The site on hydroxyacylglutathione hydrolase poses a problem of mixed chemistry. Aromatic rings and small nonpolar patches lie among acids, bases and exposed backbone groups, spread over loops and helices. A binder must cover the nonpolar surfaces while giving partners to the polar groups it takes away from water. The candidate here is a 64-residue minibinder with an N-terminal loop and two helices.

Target sequence: MSVKIVQFPCLQDNYGFLVRDEQSGAVAAIDAPDPHVILAQLTALGWTLSCVLTTHWHADHAGGNALLRDATGARIFGPREIARHSPLDVPVDDADEIMLGATRIQVLNTGGHTLEHVSYYLPSEDVVFVGDTLFALGCGRVFEGTFPQMWESLCRLMALPDRTDVYCAHEYTQANARFASRWAGAPHIERRFAEVAELRRRGVPTVPTQIGIEKATNPFLRVAELFPDMAPAAAFEKLRTAKDHFTG

Starting binder: MEKEDLNYEEYFKKQKEMWKKQYEHYLKMFKEGKIPEEAFKKYLKQYEEGTKKEEEIFEKFKKQ

Structure prediction before any mutation:
Amino acid sequence: MSVKIVQFPCLQDNYGFLVRDEQSGAVAAIDAPDPHVILAQLTALGWTLSCVLTTHWHADHAGGNALLRDATGARIFGPREIARHSPLDVPVDDADEIMLGATRIQVLNTGGHTLEHVSYYLPSEDVVFVGDTLFALGCGRVFEGTFPQMWESLCRLMALPDRTDVYCAHEYTQANARFASRWAGAPHIERRFAEVAELRRRGVPTVPTQIGIEKATNPFLRVAELFPDMAPAAAFEKLRTAKDHFTG
Amino acid sequence: MEKEDLNYEEYFKKQKEMWKKQYEHYLKMFKEGKIPEEAFKKYLKQYEEGTKKEEEIFEKFKKQ
């Protein structure tokens, strides 16, 4: 309500995001997957970019940062790891707060996919931008971190209010549902799979999702239920490893 | 192929290709006079250093 969020396709399966603080007119991009698409969106909206809030160093997230900064003067925020390939004006860590005009943004460490991956939480707006940590019906691969680290990061996201809208970076939901369907066993989960299939048949985005919806239906957030005799972090590792080898 | 479905070796190769495309795009803007020379020099240095660090990380991963 105090912000306007514009979501648009970028690259093959990324989403780009622009967030405007409606009080001040300050604008943030969440990641920079395709800087030309972002600039075109800014022009069409009549918006001036104030900053980029970067989730992690991968090229489909941090890749457009240099161009956006040089073209717009926007300041680049993000975890220190992004300095690998990206300018970085304001390093951020867990529990840091950023002001986008009047809008407060909390930084959450959600490492695992990369070591220093962060999520951006807007508590007054019931919104979180999670990059590649959590997806609809899925989660990111553990490339640089550890399985316990990624599990802890997912637990931090699960601790957010159930009504929190989740903006994840990729439209992976239909593929995630194919794997998730091997673990389905309840009517509400089957209803979600049908809803996803219908949305994707019509080319409609499945992002945003919600924390409560993911807790109820996402197998990676249901590992304690699926593997009741295992410690949750070990159950997560089992399931993430199974998906890494899944070919369906 | 979705990024989530790649093994780590294929994922590293994909990242390297994507950063190269970002570099080529920035270079084009510089050649068109849209990027100052000092900004391009800083970007090139960062791109080269980043590529080297990525290779080091990948080599460590392969040893696991």

All structures and binding outcomes below come from computational prediction, and none is measured. Each trial makes replacements in the template, the best design up to that point.

## Trial 1: positions 15 and 35

Were the binder to take on Q to K at position 15 and I to D at position 35, the predicted result would be a large loss of binding. In the template, Q15 of the first helix rests against target H58 and hydrogen-bonds to the backbone of A59, while I35, between the helices, grazes target D70. The variant has no reliable placement. Lysine may fit the glutamine's niche poorly, and aspartate may repel D70, but the effects cannot be separated. The template stays.

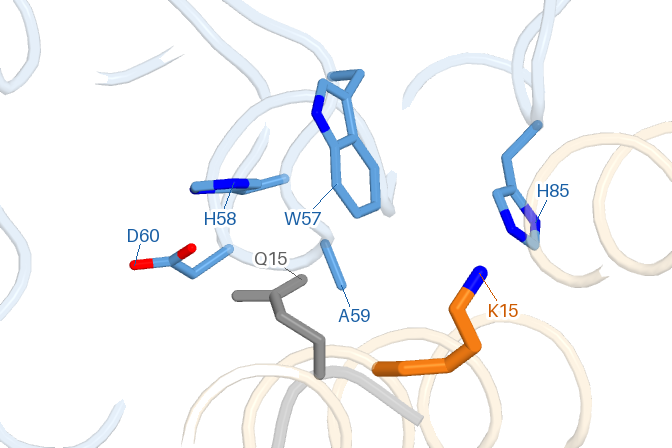
Q to K at position 15, overlaid on the earlier pose near target H58 and A59, with the old side chain gray, the new one orange and target residues blue. These views use one predicted model apiece and draw its polar contacts as dashes; only those that persist from model to model count as bonds in the text.

## Trial 2: positions 8, 35 and 54

Changing Y to F at position 8, I to Y at position 35 and E to N at position 54 flags a predicted loss of affinity. Binder F8 still lies against target F143, and Y35 finds no lasting partner. The shorter N54 keeps target W57 but gives up glutamate's packing and hydrogen bond with H85. Binder E4 and Q22 also lose hydrogen bonds to target R141 and P33. This thinner polar network may explain the decline, and the replacements are dropped.

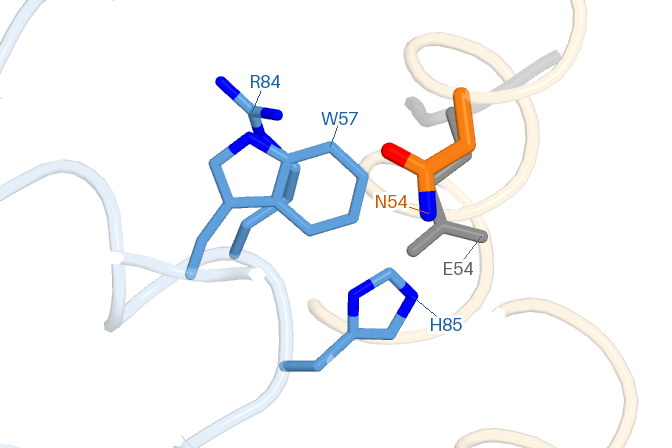
E to N at position 54, with target W57, R84 and H85.

## Trial 3: positions 6, 11 and 54

If L to P at position 6, Y to Q at position 11 and E to I at position 54 are introduced, binding is expected to weaken greatly. No dependable pose emerges, and the template stands. Binder L6 makes a backbone hydrogen bond with target R141, which proline, rigid and lacking an amide hydrogen, could disturb. Glutamine removes the ring that lies on target H58 and F143, and isoleucine cannot hydrogen-bond to H85. Any of these could contribute.

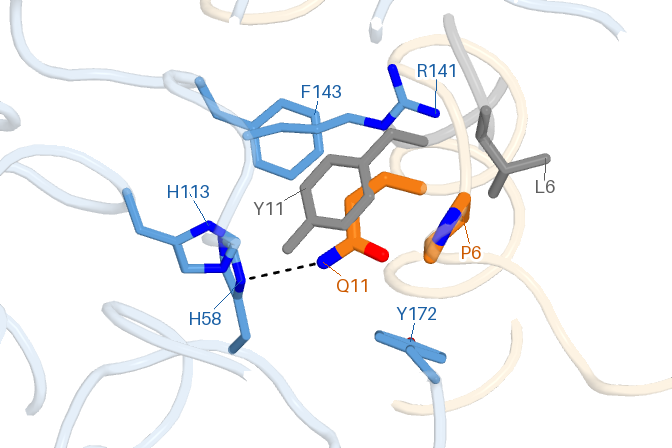
Y to Q at position 11 and L to P at position 6, with target H58, R141 and F143.

## Trial 4: position 2

Assuming the binder acquires E to L at position 2, the modelled complex is far less stable. E2, in the N-terminal loop, only brushes target D13, Y172 and A175, yet the leucine variant has no convincing pose and is discarded. Such light contacts do not explain so large an effect.

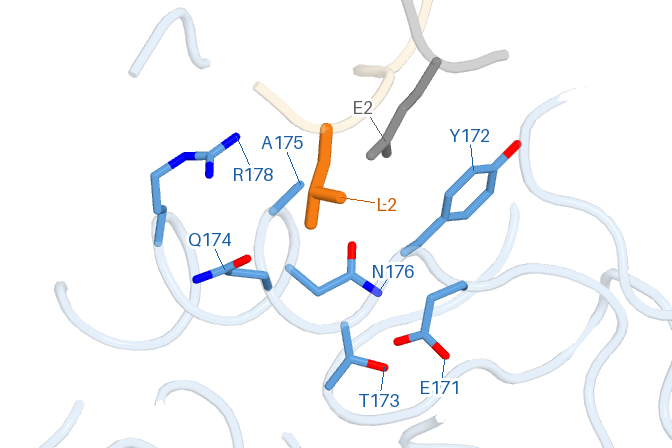
E to L at position 2, overlaid on the earlier pose near target E171, Y172 and A175.

## Trial 5: position 26

Y to R at position 26 is predicted to leave the binder much less able to bind. The tyrosine, on the first helix, does two jobs: its ring covers target A66 and L67, and its hydroxyl hydrogen-bonds to D70. Arginine could in principle pair with D70, but the variant finds no settled position. A flexible, charged chain is probably a poor substitute for the ring on this nonpolar patch, and Y26 remains.

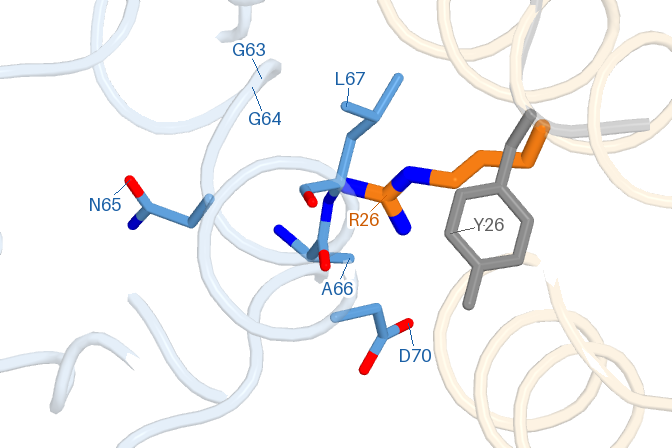
Y to R at position 26, overlaid on the earlier pose beside target A66, L67 and D70.

## Trial 6: positions 2, 5 and 39

Were the binder to take on E to M at position 2, D to E at position 5 and A to K at position 39, predicted binding would fall steeply. In the template, D5 hydrogen-bonds through its backbone to target R141, and A39 on the second helix just reaches target D70. The variant cannot be placed reliably and is set aside. Methionine resembles the leucine tried at position 2, but the other replacements may matter as much.

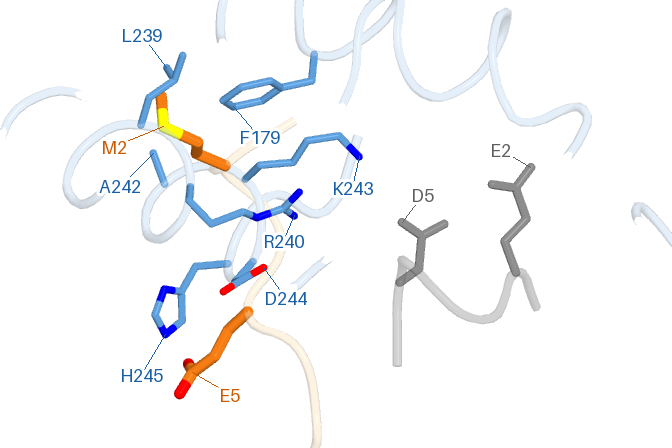
E to M at position 2 and D to E at position 5, overlaid on the earlier pose near target F179, K243 and D244.

## Trial 7: position 2

E to F at position 2 signals a large predicted loss of affinity. An aromatic ring might seem a natural partner for nearby target Y172, yet no trustworthy pose results, and glutamate stays. Together with leucine and methionine, this suggests that bulky nonpolar groups suit this end of the loop poorly, though the contacts do not show why.

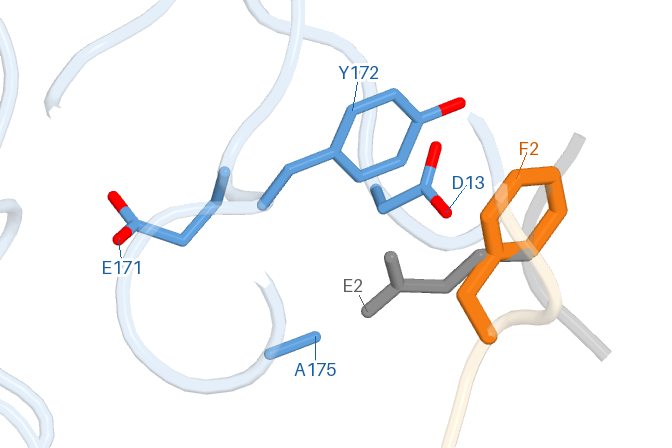
E to F at position 2, overlaid on the earlier pose near target D13, E171, Y172 and A175.

## Trial 8: position 25

If H to Q at position 25 is introduced, binding is expected to improve. Both side chains reach from the first helix to lie against target H36, so the contacts offer no clear explanation. Glutamine is more flexible and generally more favorable in a helix, either of which may help. This variant becomes the template.

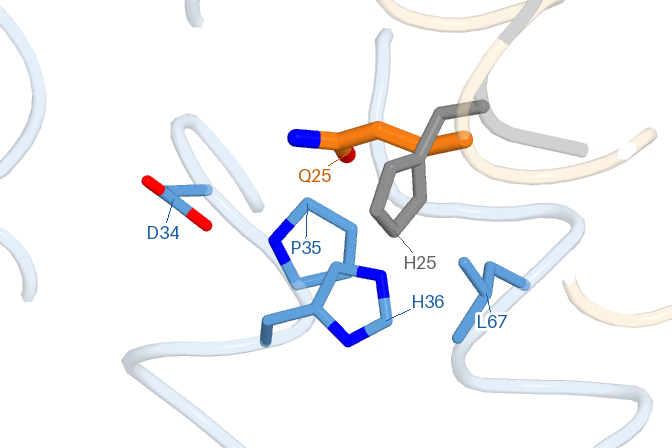
H to Q at position 25, with target D34, P35, H36 and L67.

## Trial 9: position 61

Assuming the binder acquires F to Y at position 61, the modelled complex is about as stable as before. The phenylalanine, late in the second helix, has no persistent target contact in this template. The added hydroxyl hydrogen-bonds to the backbone of target E144, while binder E4 loses a salt bridge with target K243. The gain and loss may offset each other, and F61 is retained.

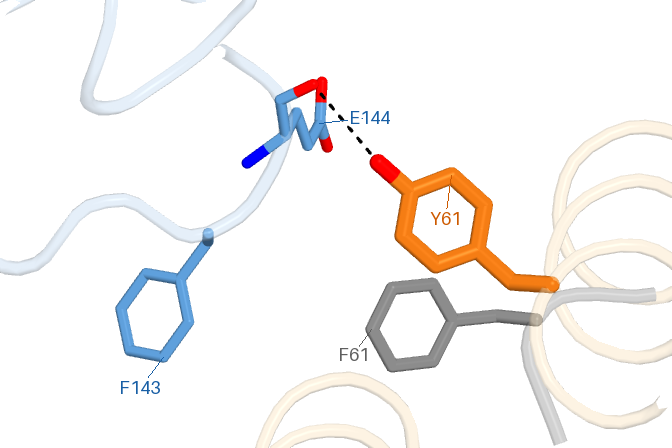
F to Y at position 61, with target F143 and E144.

## Trial 10: positions 6, 26 and 46

The variant with L to F at position 6, Y to D at position 26 and Q to S at position 46 is predicted to be far less able to bind. It has no credible pose and is not kept. Aspartate removes the ring from target A66 and L67 and brings a negative charge toward D70. Serine is probably too short to copy Q46, which hydrogen-bonds to the backbone of target A83 and S86. Phenylalanine adds bulk where the binder's loop meets target R141. Their separate shares are unknown.

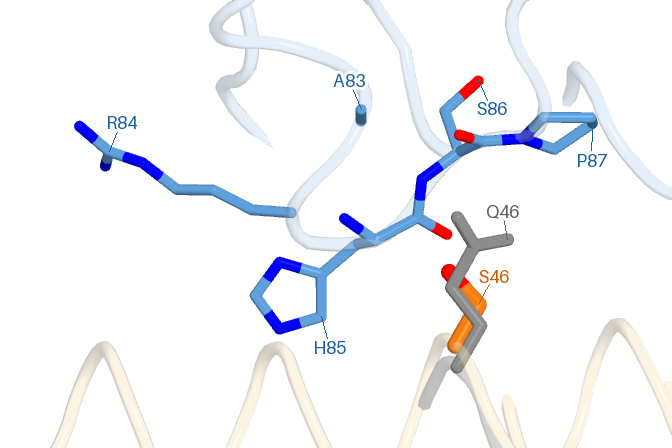
Q to S at position 46, overlaid on the earlier pose beside target A83, H85 and S86.

## Trial 11: position 39

Were the binder to take on A to R at position 39, the computed result would be a severe loss of binding. The alanine lies at the fringe of target D70, so a salt bridge looks plausible, but the variant yields no secure pose. A long cation may crowd this spot or be repelled by target R69, an inference that also fits the earlier lysine. Alanine stays.

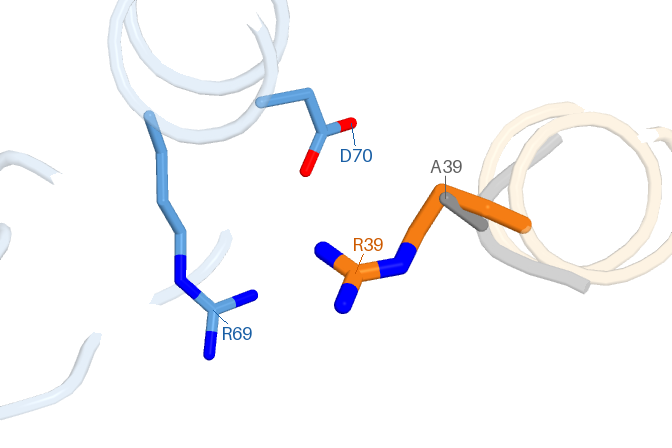
A to R at position 39, overlaid on the earlier pose near target R69 and D70.

## Trial 12: positions 49 and 53

Changing E to N at position 49 and K to R at position 53 points to a predicted gain in affinity. In the template, neither of these second-helix residues holds a lasting target contact. Now N49 hydrogen-bonds to the backbone of target R84, while R53 lies against W57 and H85, hydrogen-bonds to H85 and forms salt bridges with E81 and E144. Arginine's flat, charged guanidinium suits a place where rings and acids meet, although its contribution is not isolated.

Elsewhere, binder F12 gains target F143 and K14 bonds to target Q12, while Y11 and Q15 release target H58. Both replacements enter the template.

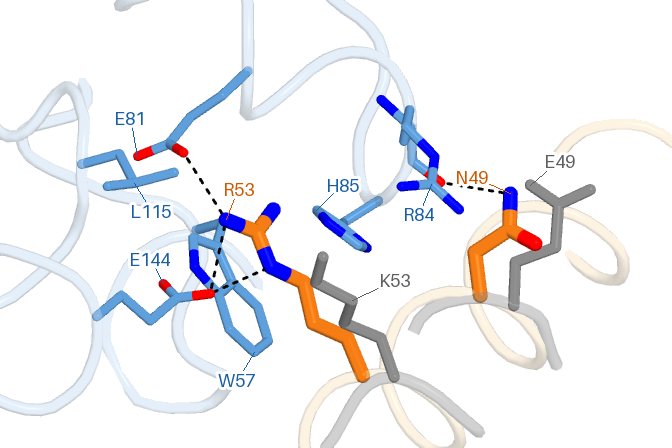
K to R at position 53 and E to N at position 49, with the old binder overlaid on the new pose near target W57, E81, R84, H85 and E144.

## Trial 13: position 46

If Q to R at position 46 is introduced, binding is expected to weaken sharply. Glutamine packs along target R84, H85 and S86 and hydrogen-bonds to the backbone of A83 and S86. Arginine keeps no stable contact, the binder shifts, and its R53 loses the salt bridge to target E81. The neutral amide appears to have the right reach for this backbone, whereas a longer cation may also be repelled by R84. Q46 is kept.

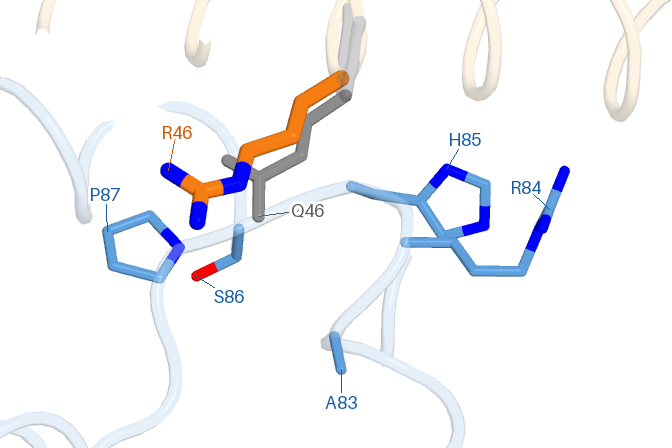
Q to R at position 46, with target A83, R84, H85 and S86.

## Trial 14: position 54

Assuming the binder acquires E to V at position 54, the modelled complex is less stable. Both residues touch target W57. Binder Y11 and Q15 regain target H58, but I57 leaves target F143 and Q22 loses its bond to the backbone of target A59. Valine's branching is unfavorable in a helix and may disturb the fit. Like the asparagine and isoleucine tried here, it also lacks glutamate's reach and charge. The template is unchanged.

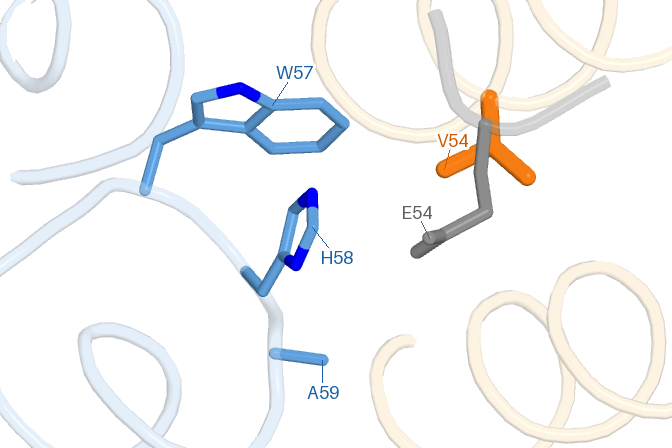
E to V at position 54, with target W57, H58 and A59.

## Trial 15: positions 2, 3 and 29

The variant with E to S at position 2, K to L at position 3 and M to F at position 29 is predicted to be better able to bind. Serine keeps glutamate's glancing contacts, so a charge is apparently not essential there. L3 gives up lysine's salt bridge with target D60, keeps its contact with Y172 and backbone bond to D13, and adds packing against Q12. F29 extends methionine's contact with target L67 across D70 and A71.

Binder K21 and Q25 also gain packing against target L11 and P35, while K14 loses its bond to Q12. Broader surface coverage may explain the gain, though no single replacement can be credited. All three are carried forward.

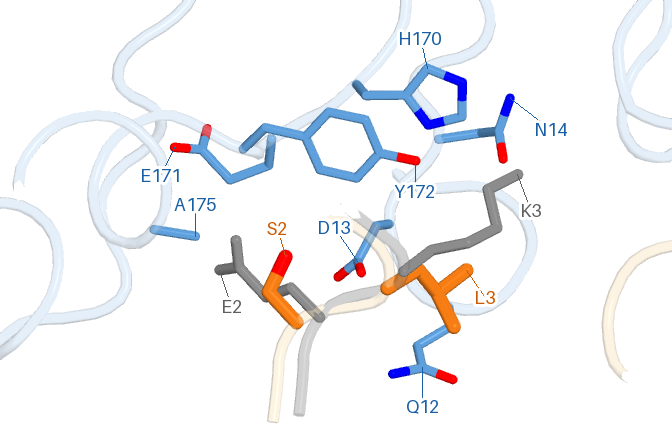
K to L at position 3 and E to S at position 2, with target Q12, D13, E171 and Y172.

## What the target asks of a binder

The best design overall is that of trial 15, which carries S2, L3, Q25, F29, N49 and R53. Its modelled interface is confidently placed, and its predicted binding is far better than the starting binder's.

Final binder: MSLEDLNYEEYFKKQKEMWKKQYEQYLKFFKEGKIPEEAFKKYLKQYENGTKREEEIFEKFKKQ

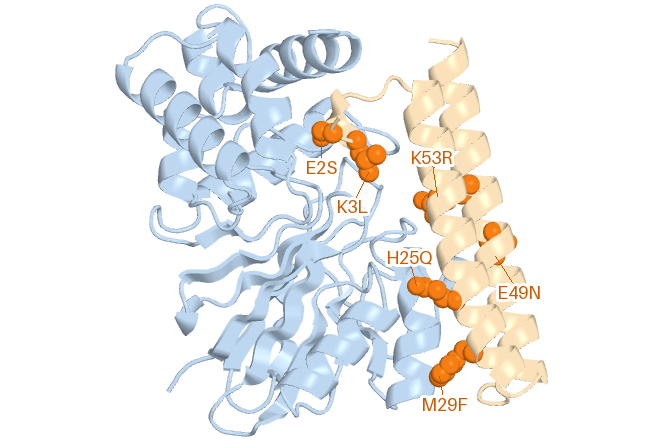
The final complex, with the target pale blue, the binder pale orange and side chains that differ from the start as orange spheres.

The predictions favor aromatic cover for the target's rings and nonpolar patches. Binder Y8, Y11, F12 and F61 gather around target F143, and W19 lies on W57 and A59, though most of these are not tested singly. Y26, alongside F29, covers the target helix around L67 and bonds to D70.

Polar positions appear to need the right reach and shape. The favored choices are glutamine at 25 beside target H36, glutamine at 46 and asparagine at 49 against the backbone from A83 to S86, arginine at 53 between E81 and E144, and glutamate at 54 beside W57. In the N-terminal loop, the favored design pairs a small polar residue at 2 with leucine at 3, and keeps its backbone bonds to target D13 and R141.

The predictions argue against bulky nonpolar residues at 2, charged replacements for Y26, long cations at 39, arginine at 46, and shorter, uncharged residues at 54. A nearby target acid is not reason enough to add a positive charge: here the favored arginine is the one that also packs and hydrogen-bonds.